# Shaping a nanobody against an ArpU family transcriptional regulator

The target is an ArpU family transcriptional regulator, or possibly one domain of it: MNDLGLLYSDDQVNAAITESQKILKSYRQLKVLKKIKFPNIKSPTFSDMPRGGNGKVDSHLSAYINVISRIEQIERCVARCELLQSIILQHKYLDDTTYPQWKLAEMSGYSVRRYNDYLNSALLQFASAYRVL

The starting binder is a nanobody: QVQLQESGGGLVQPGGSLRLSCSASGSVGSIDIMGWYRQALGKQRELVANINDFGNTLYIDSVKGRFTISRDNAKNMVYLQMNSLKPEDTAVYFCNAFSFRGSYGGGSASYWGQGTQVTVSS

Predicted complex (target, then binder):
Amino acid sequence: MNDLGLLYSDDQVNAAITESQKILKSYRQLKVLKKIKFPNIKSPTFSDMPRGGNGKVDSHLSAYINVISRIEQIERCVARCELLQSIILQHKYLDDTTYPQWKLAEMSGYSVRRYNDYLNSALLQFASAYRVL
Amino acid sequence: QVQLQESGGGLVQPGGSLRLSCSASGSVGSIDIMGWYRQALGKQRELVANINDFGNTLYIDSVKGRFTISRDNAKNMVYLQMNSLKPEDTAVYFCNAFSFRGSYGGGSASYWGQGTQVTVSS
Repeated sequence: MNDLGLLYSDDQVNAAITESQKILKSYRQLKVLKKIKFPNIKSPTFSDMPRGGNGKVDSHLSAYINVISRIEQIERCVARCELLQSIILQHKYLDDTTYPQWKLAEMSGYSVRRYNDYLNSALLQFASAYRVL
Repeated sequence: QVQLQESGGGLVQPGGSLRLSCSASGSVGSIDIMGWYRQALGKQRELVANINDFGNTLYIDSVKGRFTISRDNAKNMVYLQMNSLKPEDTAVYFCNAFSFRGSYGGGSASYWGQGTQVTVSS
């Protein structure tokens, strides 16, 4: 991660950042979807997962497992970032409150320019963790 | 549910020291990051220092060398030793605890204390 310029083109870096943004932006919607569509389901267990097909997939249980898996994958990938990058992604994408970019920069104690550089670094670290997992 | 209780705020002269403490109670299972944020009058809450469960630390530039964060994982405590205090450090200081897996299967969770006032004035 420390020398991405030697390993990747500008187009590859920009594509990874764009993909990370798309995935991270879905996080709050996934949590809302979980709350609205599956309000009485607490935590899944392995015994709750489908064990095999009967030619007709239980779409309700499969949708729940998909939502939970996507939430957990995002959380795990953010947690594997370096501390600064994980905190930046936490406040931008995981916190319940949504802040405009300038407030996030002010909260970080960095200039908007430096905050954006660290945010891009965080999105790249997330992209790497998401594909490795 | 996690509840955070801060202590150690107060009034101090420039150049003085204060030590903030924060205890976490309740369902304190997997708190991954603890830290301190501050909010000066008319400003947005800003990061001051964070520490993860491995002891890695992060400070904003304006407090490096003056503030030290530490954590006691066994007691679920986080501390902020504030030395060489300046009027610019005047703010309400908030403890934060964050878990990437706050409730099992429920997603991440962030918990905030009520804040403690730190005032640095001559």

The site is mostly helical. It mixes hydrophobic target residues (Val78, Ala79, Leu83, Leu84, Ile87, Leu94) with polar and charged ones (Tyr27, Lys31, Lys34, Glu75, Ser86, Gln90).

All structures and outcomes here are computed predictions of the interface, not measurements. Numbering runs sequentially along each chain and follows no antibody scheme. Every change is made to the template, the best binder so far. At first this is the starting nanobody, which has no reliable pose on the target.

## Mutant 1

Q: How do Arg101→Asn and Gly107→Arg, in the binder's CDR3 loop, affect binding strength?

A: Predicted strength decreases. Neither version docks reliably, so contacts cannot explain why.

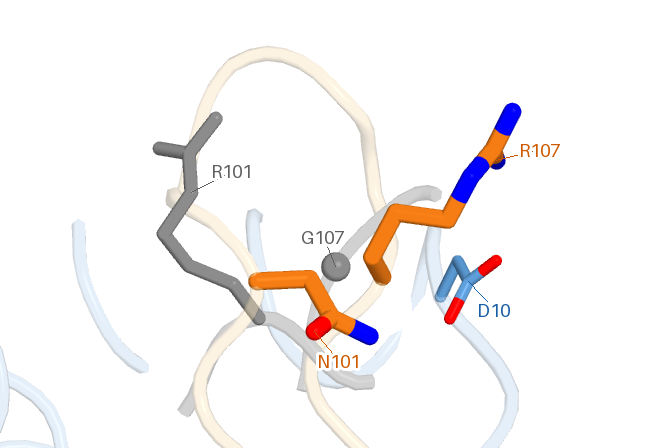
Gly107→Arg and Arg101→Asn near target Asp10, with the template laid onto the mutant's pose (old side chains gray, new ones orange, target residues blue). The close-ups each come from a single predicted structure, whose polar contacts are dashed; the text counts only contacts that most of the models share.

## Mutant 2

Q: With Phe98→Asp and Gly105→Phe in CDR3, does the mutant retain, exceed or fall short of the template's binding?

A: It is predicted to fall short. There is still no dependable pose to interpret.

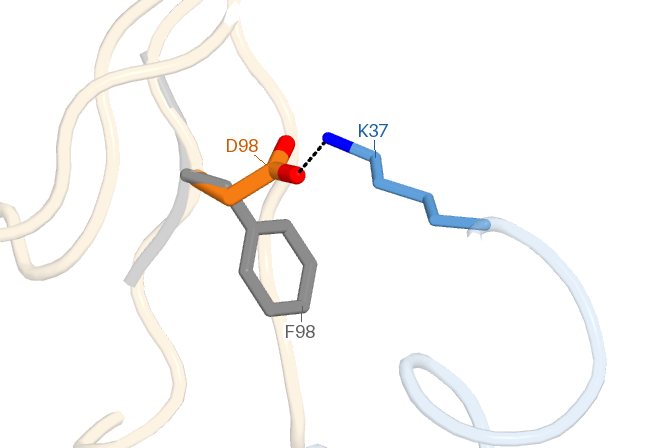
Phe98→Asp near target Lys37, with the template laid onto the mutant's pose.

## Mutant 3

Q: Should we expect Asn50→Asp and Leu58→Asn, in CDR2, to boost binding?

A: No, expect a decline. The loop becomes more polar, but the binder's placement remains uncertain, as does the cause.

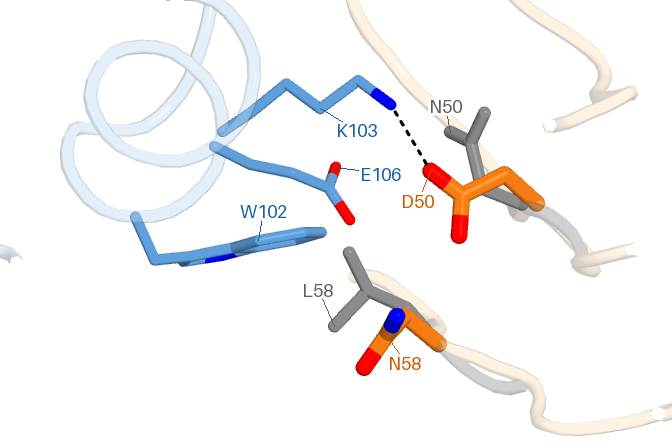
Asn50→Asp and Leu58→Asn near target Trp102, Lys103 and Glu106, with the template laid onto the mutant's pose.

## Mutant 4

Q: Suppose Arg101→Gly and Ser108→Ala enter CDR3. What happens to binding?

A: It is predicted to improve, and this mutant becomes the template. A credible pose appears: Ala108 packs against target Glu75, and its backbone hydrogen-bonds to target Tyr27, Lys31 and Glu75. Gly101 grazes that glutamate. Removing the bulky arginine may let the loop settle, though neither change is tested alone.

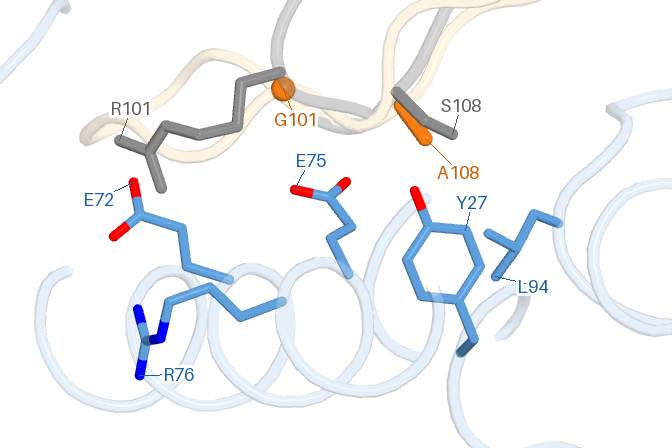
Ser108→Ala and Arg101→Gly near target Tyr27, Glu75 and Leu94.

## Mutant 5

Q: Ile33 in CDR1 rests against target Leu83, and Tyr104 in CDR3 against target Ser43. What is the impact of Ile33→Leu and Tyr104→Gly?

A: Modelled binding decreases. Leu33 only skims target Leu83, Ser86, Ile87 and Gln90, while Gly104 just reaches target Glu72. Looser packing at either position could be responsible.

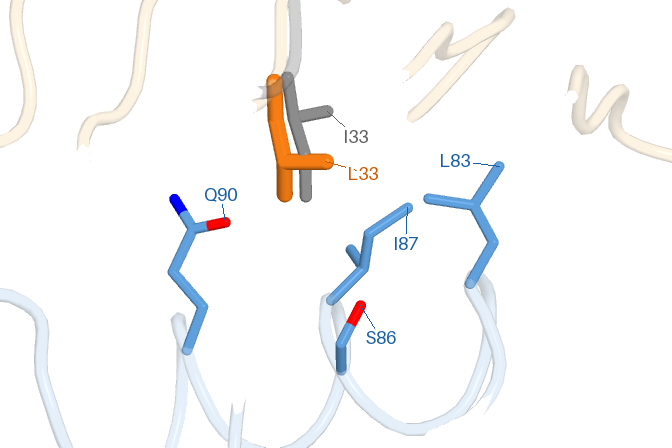
Ile33→Leu beside target Leu83, Ser86, Ile87 and Gln90.

## Mutant 6

Q: Asn56 and Thr57 in CDR2 lightly touch target Leu83. With Asn56→Gly and Thr57→His, does binding match, exceed or trail the template's?

A: It is predicted to trail far behind, and the pose becomes unreliable. Such faint original contacts do not explain so large a loss.

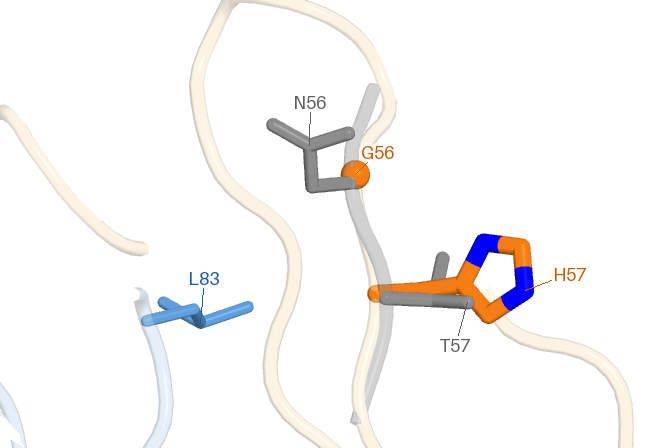
Asn56→Gly and Thr57→His near target Leu83, with the mutant laid onto the template's pose.

## Mutant 7

Q: Leu58 lies against target Leu83 and Leu84, and Gly101 grazes target Glu75. Should Leu58→Ser and Gly101→Ile boost binding?

A: No, expect a steep decline, with no dependable pose. Serine offers less hydrophobic surface, but the trouble may instead be branched isoleucine restricting CDR3 where glycine lets it bend.

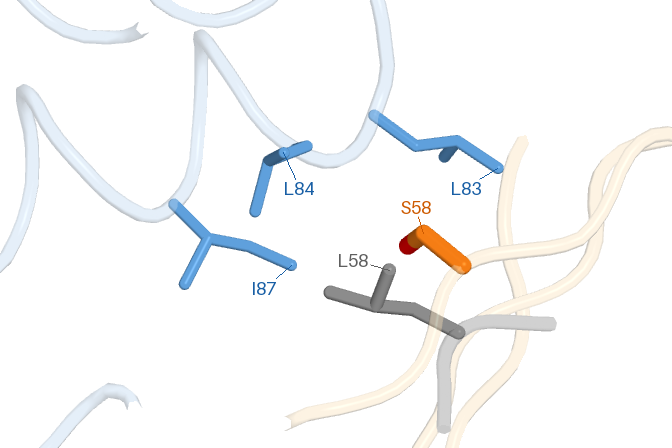
Leu58→Ser beside target Leu83, Leu84 and Ile87.

## Mutant 8

Q: Asn56 skims target Leu83, while Gly107 brushes target Tyr27 and Glu75. What happens if we introduce Asn56→Ile and Gly107→Asn?

A: Predicted binding weakens sharply, and docking becomes uncertain. Either change might disturb its loop's shape, since both remove residues that suit tight turns.

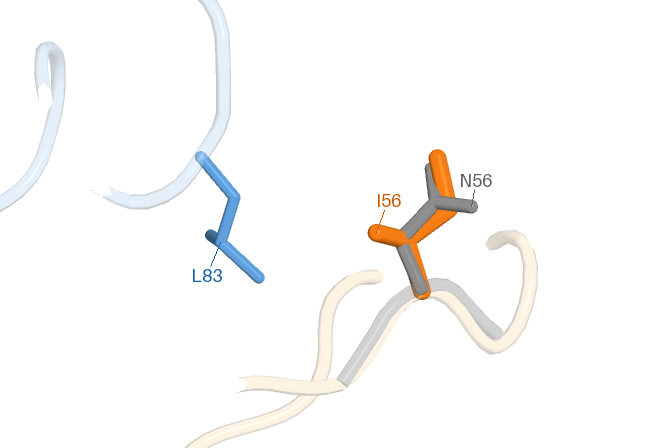
Asn56→Ile near target Leu83, with the mutant laid onto the template's pose.

## Mutant 9

Q: Ile33 contacts target Leu83, and Leu58 covers target Leu83 and Leu84. How do Ile33→Arg and Leu58→Phe affect binding strength?

A: Predicted strength increases greatly, making this the new template. Arg33 packs against target Ser86 and Ile87 and hydrogen-bonds to target Gln90 and Ser86, including the serine's backbone. Phe58 keeps both leucine contacts, and binder Asn50 now meets target Leu83. Binder Tyr37, Phe98 and Tyr104 lose their packing with target Met107, Leu94 and Ser43, respectively. The new hydrogen bonds plausibly outweigh those losses, although the two changes arrive together.

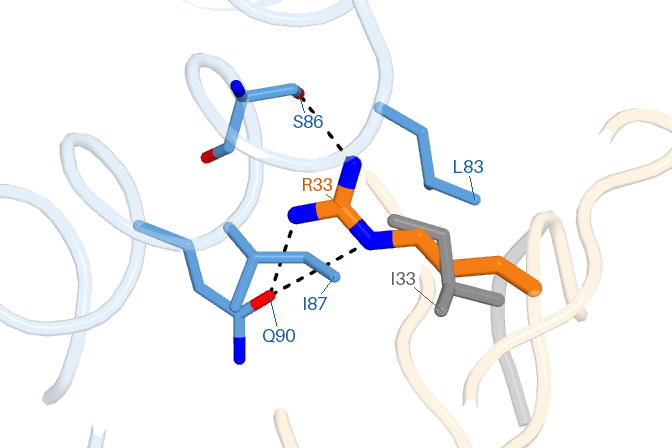
Ile33→Arg beside target Leu83, Ser86, Ile87 and Gln90.

## Mutant 10

Q: Arg33 bonds to target Ser86 and Gln90, while Phe100 in CDR3 nestles against target Glu75, Val78, Ala79 and Leu94. With Arg33→Gln and Phe100→Ile, does binding equal, exceed or fall short of the template's?

A: It falls far short in the prediction, without a reliable pose. Glutamine may lack arginine's reach, and isoleucine may cover less of the hydrophobic patch.

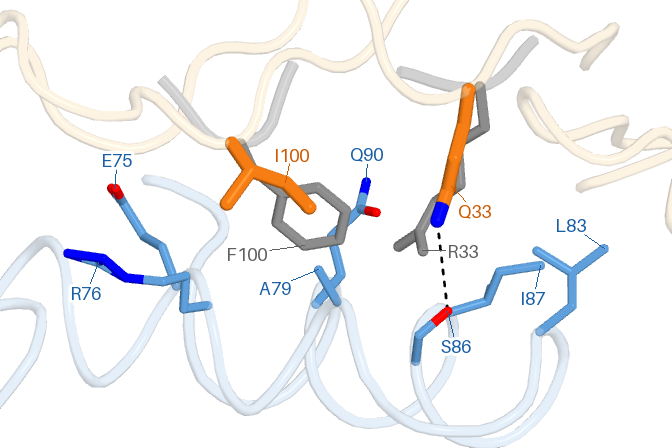
Arg33→Gln and Phe100→Ile near target Glu75, Ala79, Ser86 and Gln90.

## Mutant 11

Q: Phe98 leans on target Gln90, and Phe100 on the patch around target Val78. Should we expect a boost from Phe98→Gly and Phe100→Trp?

A: No, expect a large decline. The binder no longer docks convincingly, perhaps because glycine leaves a gap or tryptophan is too large.

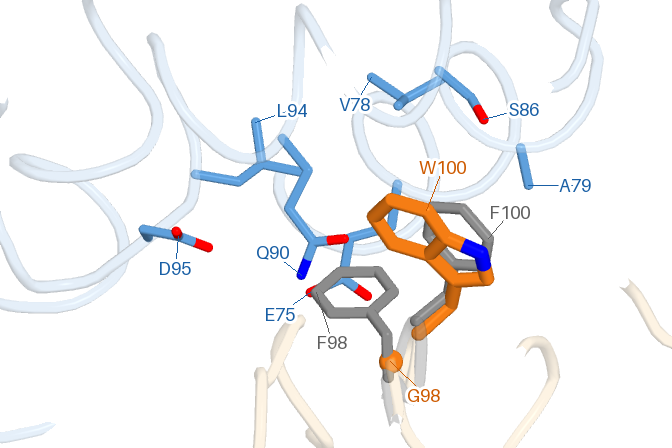
Phe100→Trp and Phe98→Gly near target Val78, Ala79, Gln90 and Leu94.

## Mutant 12

Q: Gly101 grazes target Glu75, and Gly107 brushes target Tyr27, Lys31, Lys34 and Glu75. What follows from Gly101→Asp and Gly107→Ser?

A: Modelled binding weakens, even though Ser107 now packs against target Lys31 and binder Gln44 against target Lys103. Asp101 stays beside target Glu75, so charge repulsion or lost flexibility may be responsible.

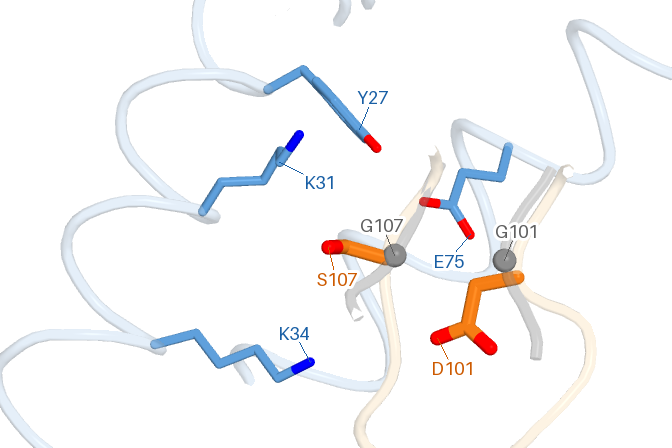
Gly107→Ser and Gly101→Asp near target Tyr27, Lys31, Lys34 and Glu75.

## Mutant 13

Q: Ile51 in CDR2 just reaches target Leu83, and Phe58 covers target Leu83 and Leu84. What is the impact of Ile51→Lys and Phe58→Ser?

A: Predicted binding is about the same, and the template stays. Lys51 still skims target Leu83, and Ser58 packs against that leucine alone. Binder Asn50 loses its packing there, while binder Gln44 gains target Lys103. The ring at 58 seems dispensable, suggesting that Arg33 matters more in mutant 9.

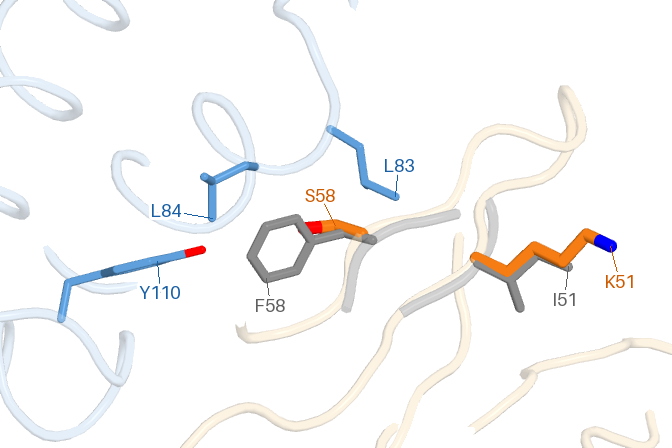
Phe58→Ser and Ile51→Lys near target Leu83, Leu84 and Tyr110.

## Mutant 14

Q: Arg33 engages target Ser86, Ile87 and Gln90, and Gly107 lightly touches the region around target Lys31. With Arg33→Leu and Gly107→Ser, does binding match, surpass or trail the template's?

A: It is predicted to trail by far, with no trustworthy pose. A likely reason is that leucine's side chain cannot replace arginine's hydrogen bonds.

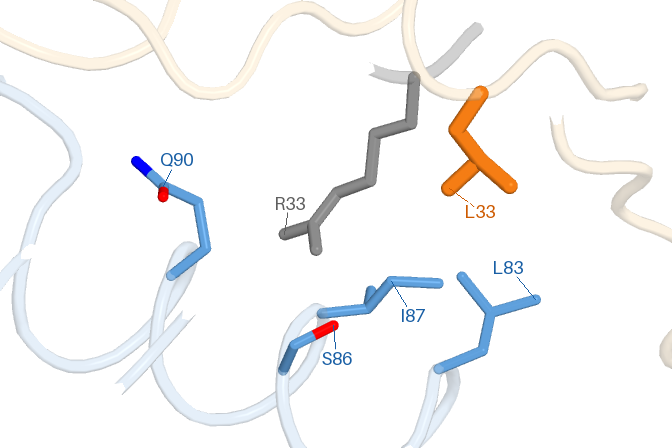
Arg33→Leu beside target Leu83, Ser86, Ile87 and Gln90.

## Mutant 15

Q: The Gly105 backbone hydrogen-bonds to target Lys34, which Gly107 also brushes. Should Gly105→Tyr and Gly107→Ala boost binding?

A: No, expect a large drop. Tyr105 finds no lasting contact, Ala107 presses against target Lys31, the pose shifts, and binder Asn50 loses its packing with target Leu83. The loop may need glycine's flexibility to present its backbone to the target.

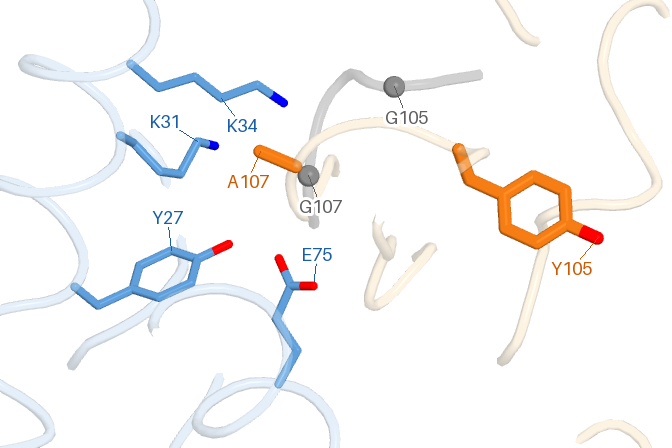
Gly107→Ala and Gly105→Tyr near target Tyr27, Lys31, Lys34 and Glu75.

## Mutant 16

Q: Ile51 skims target Leu83, and Ser110 in CDR3 grazes target Gln90 and Asp95. Suppose we make Ile51→Val and Ser110→Phe. What happens?

A: Computed binding weakens greatly. Val51 keeps its faint contact, Phe110 packs against target Asp95, and binder Arg33 gains target Leu83, but binder Phe100 loses target Leu94. The new ring may suit its acidic neighbor poorly or nudge CDR3 out of place.

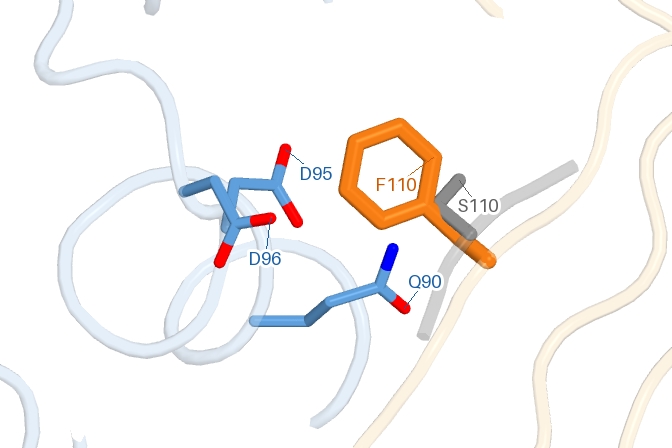
Ser110→Phe near target Gln90, Asp95 and Asp96.

## Mutant 17

Q: The Ala108 backbone bonds to target Tyr27, Lys31 and Glu75, all of which Gly107 brushes. With Gly107→Ser and Ala108→Ser, does the mutant retain, exceed or fall short of the template's binding?

A: It is predicted to roughly retain it, and the template stays. Ser107 keeps the same light contacts. Ser108 loses the bond to target Lys31 and the packing against target Glu75, but adds a side-chain bond to target Tyr27, which may compensate. Tolerance of the original serine hints that Gly101 matters more in mutant 4.

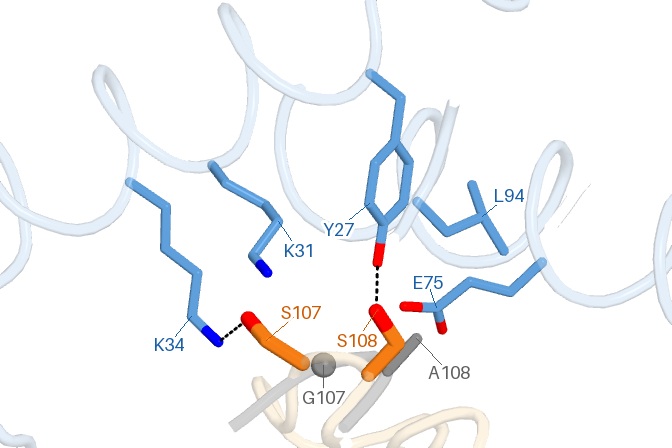
Ala108→Ser and Gly107→Ser near target Tyr27, Lys31, Lys34 and Glu75.

## Mutant 18

Q: Phe100 sits against target Glu75, Val78, Ala79 and Leu94, and Gly107 skims the region around target Lys31. How do Phe100→Gln and Gly107→Gln affect binding strength?

A: Predicted strength decreases steeply, and no reliable pose remains. Polar glutamine probably suits the hydrophobic patch poorly, and it may also crowd position 107.

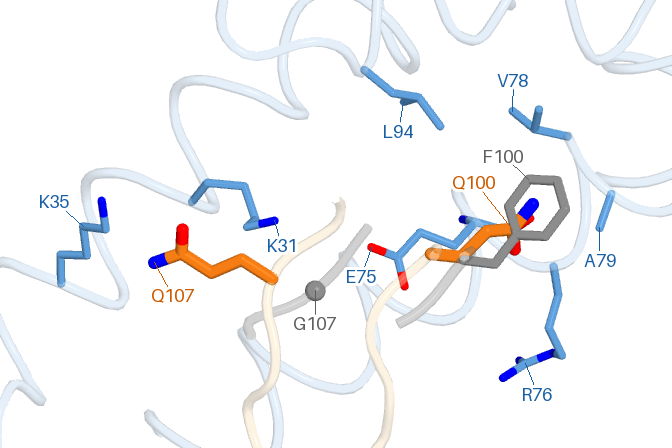
Phe100→Gln and Gly107→Gln near target Lys31, Glu75, Val78, Ala79 and Leu94.

## What the target wants

The best design overall is mutant 9: QVQLQESGGGLVQPGGSLRLSCSASGSVGSIDRMGWYRQALGKQRELVANINDFGNTFYIDSVKGRFTISRDNAKNMVYLQMNSLKPEDTAVYFCNAFSFGGSYGGGAASYWGQGTQVTVSS

It carries Ile33→Arg, Leu58→Phe, Arg101→Gly and Ser108→Ala. Its predicted binding is far better than the starting nanobody's, with moderate confidence in the modelled interface.

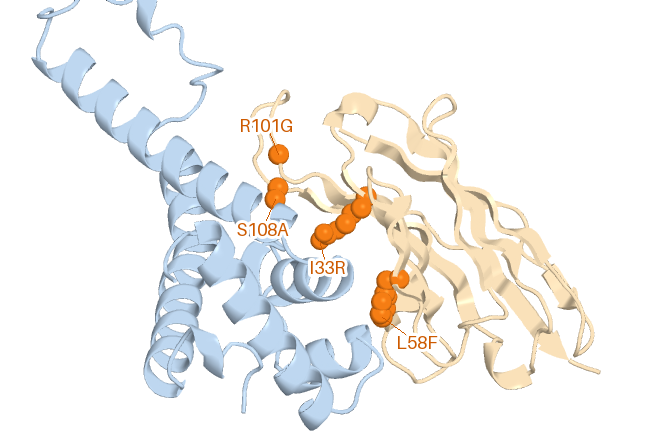
The whole final complex, with the target pale blue, the binder pale orange and side chains that differ from the start as orange spheres.

The predictions favor a long hydrogen-bond donor, arginine, at binder position 33, facing target Ser86 and Gln90. They also favor phenylalanine at 100, against target Val78, Ala79 and Leu94, and at 98, against target Gln90. Position 58, over target Leu83 and Leu84, appears more forgiving. Framework residues Tyr37, Gln44, Glu46 and Leu47 add contacts around target His91, Trp102 and Met107, but no mutant varies them.

Elsewhere in CDR3, the predictions favor small residues: glycine at 101 and 105, glycine or serine at 107, and alanine or serine at 108. These probably let the backbone reach target Tyr27, Lys31, Lys34 and Glu75.

Because the changes come in pairs, each preference is an inference. On that basis, the predictions argue against replacing binder Arg33 or Phe100, placing an acid beside target Glu75, or adding bulk at binder positions 101, 105, 107 and 110.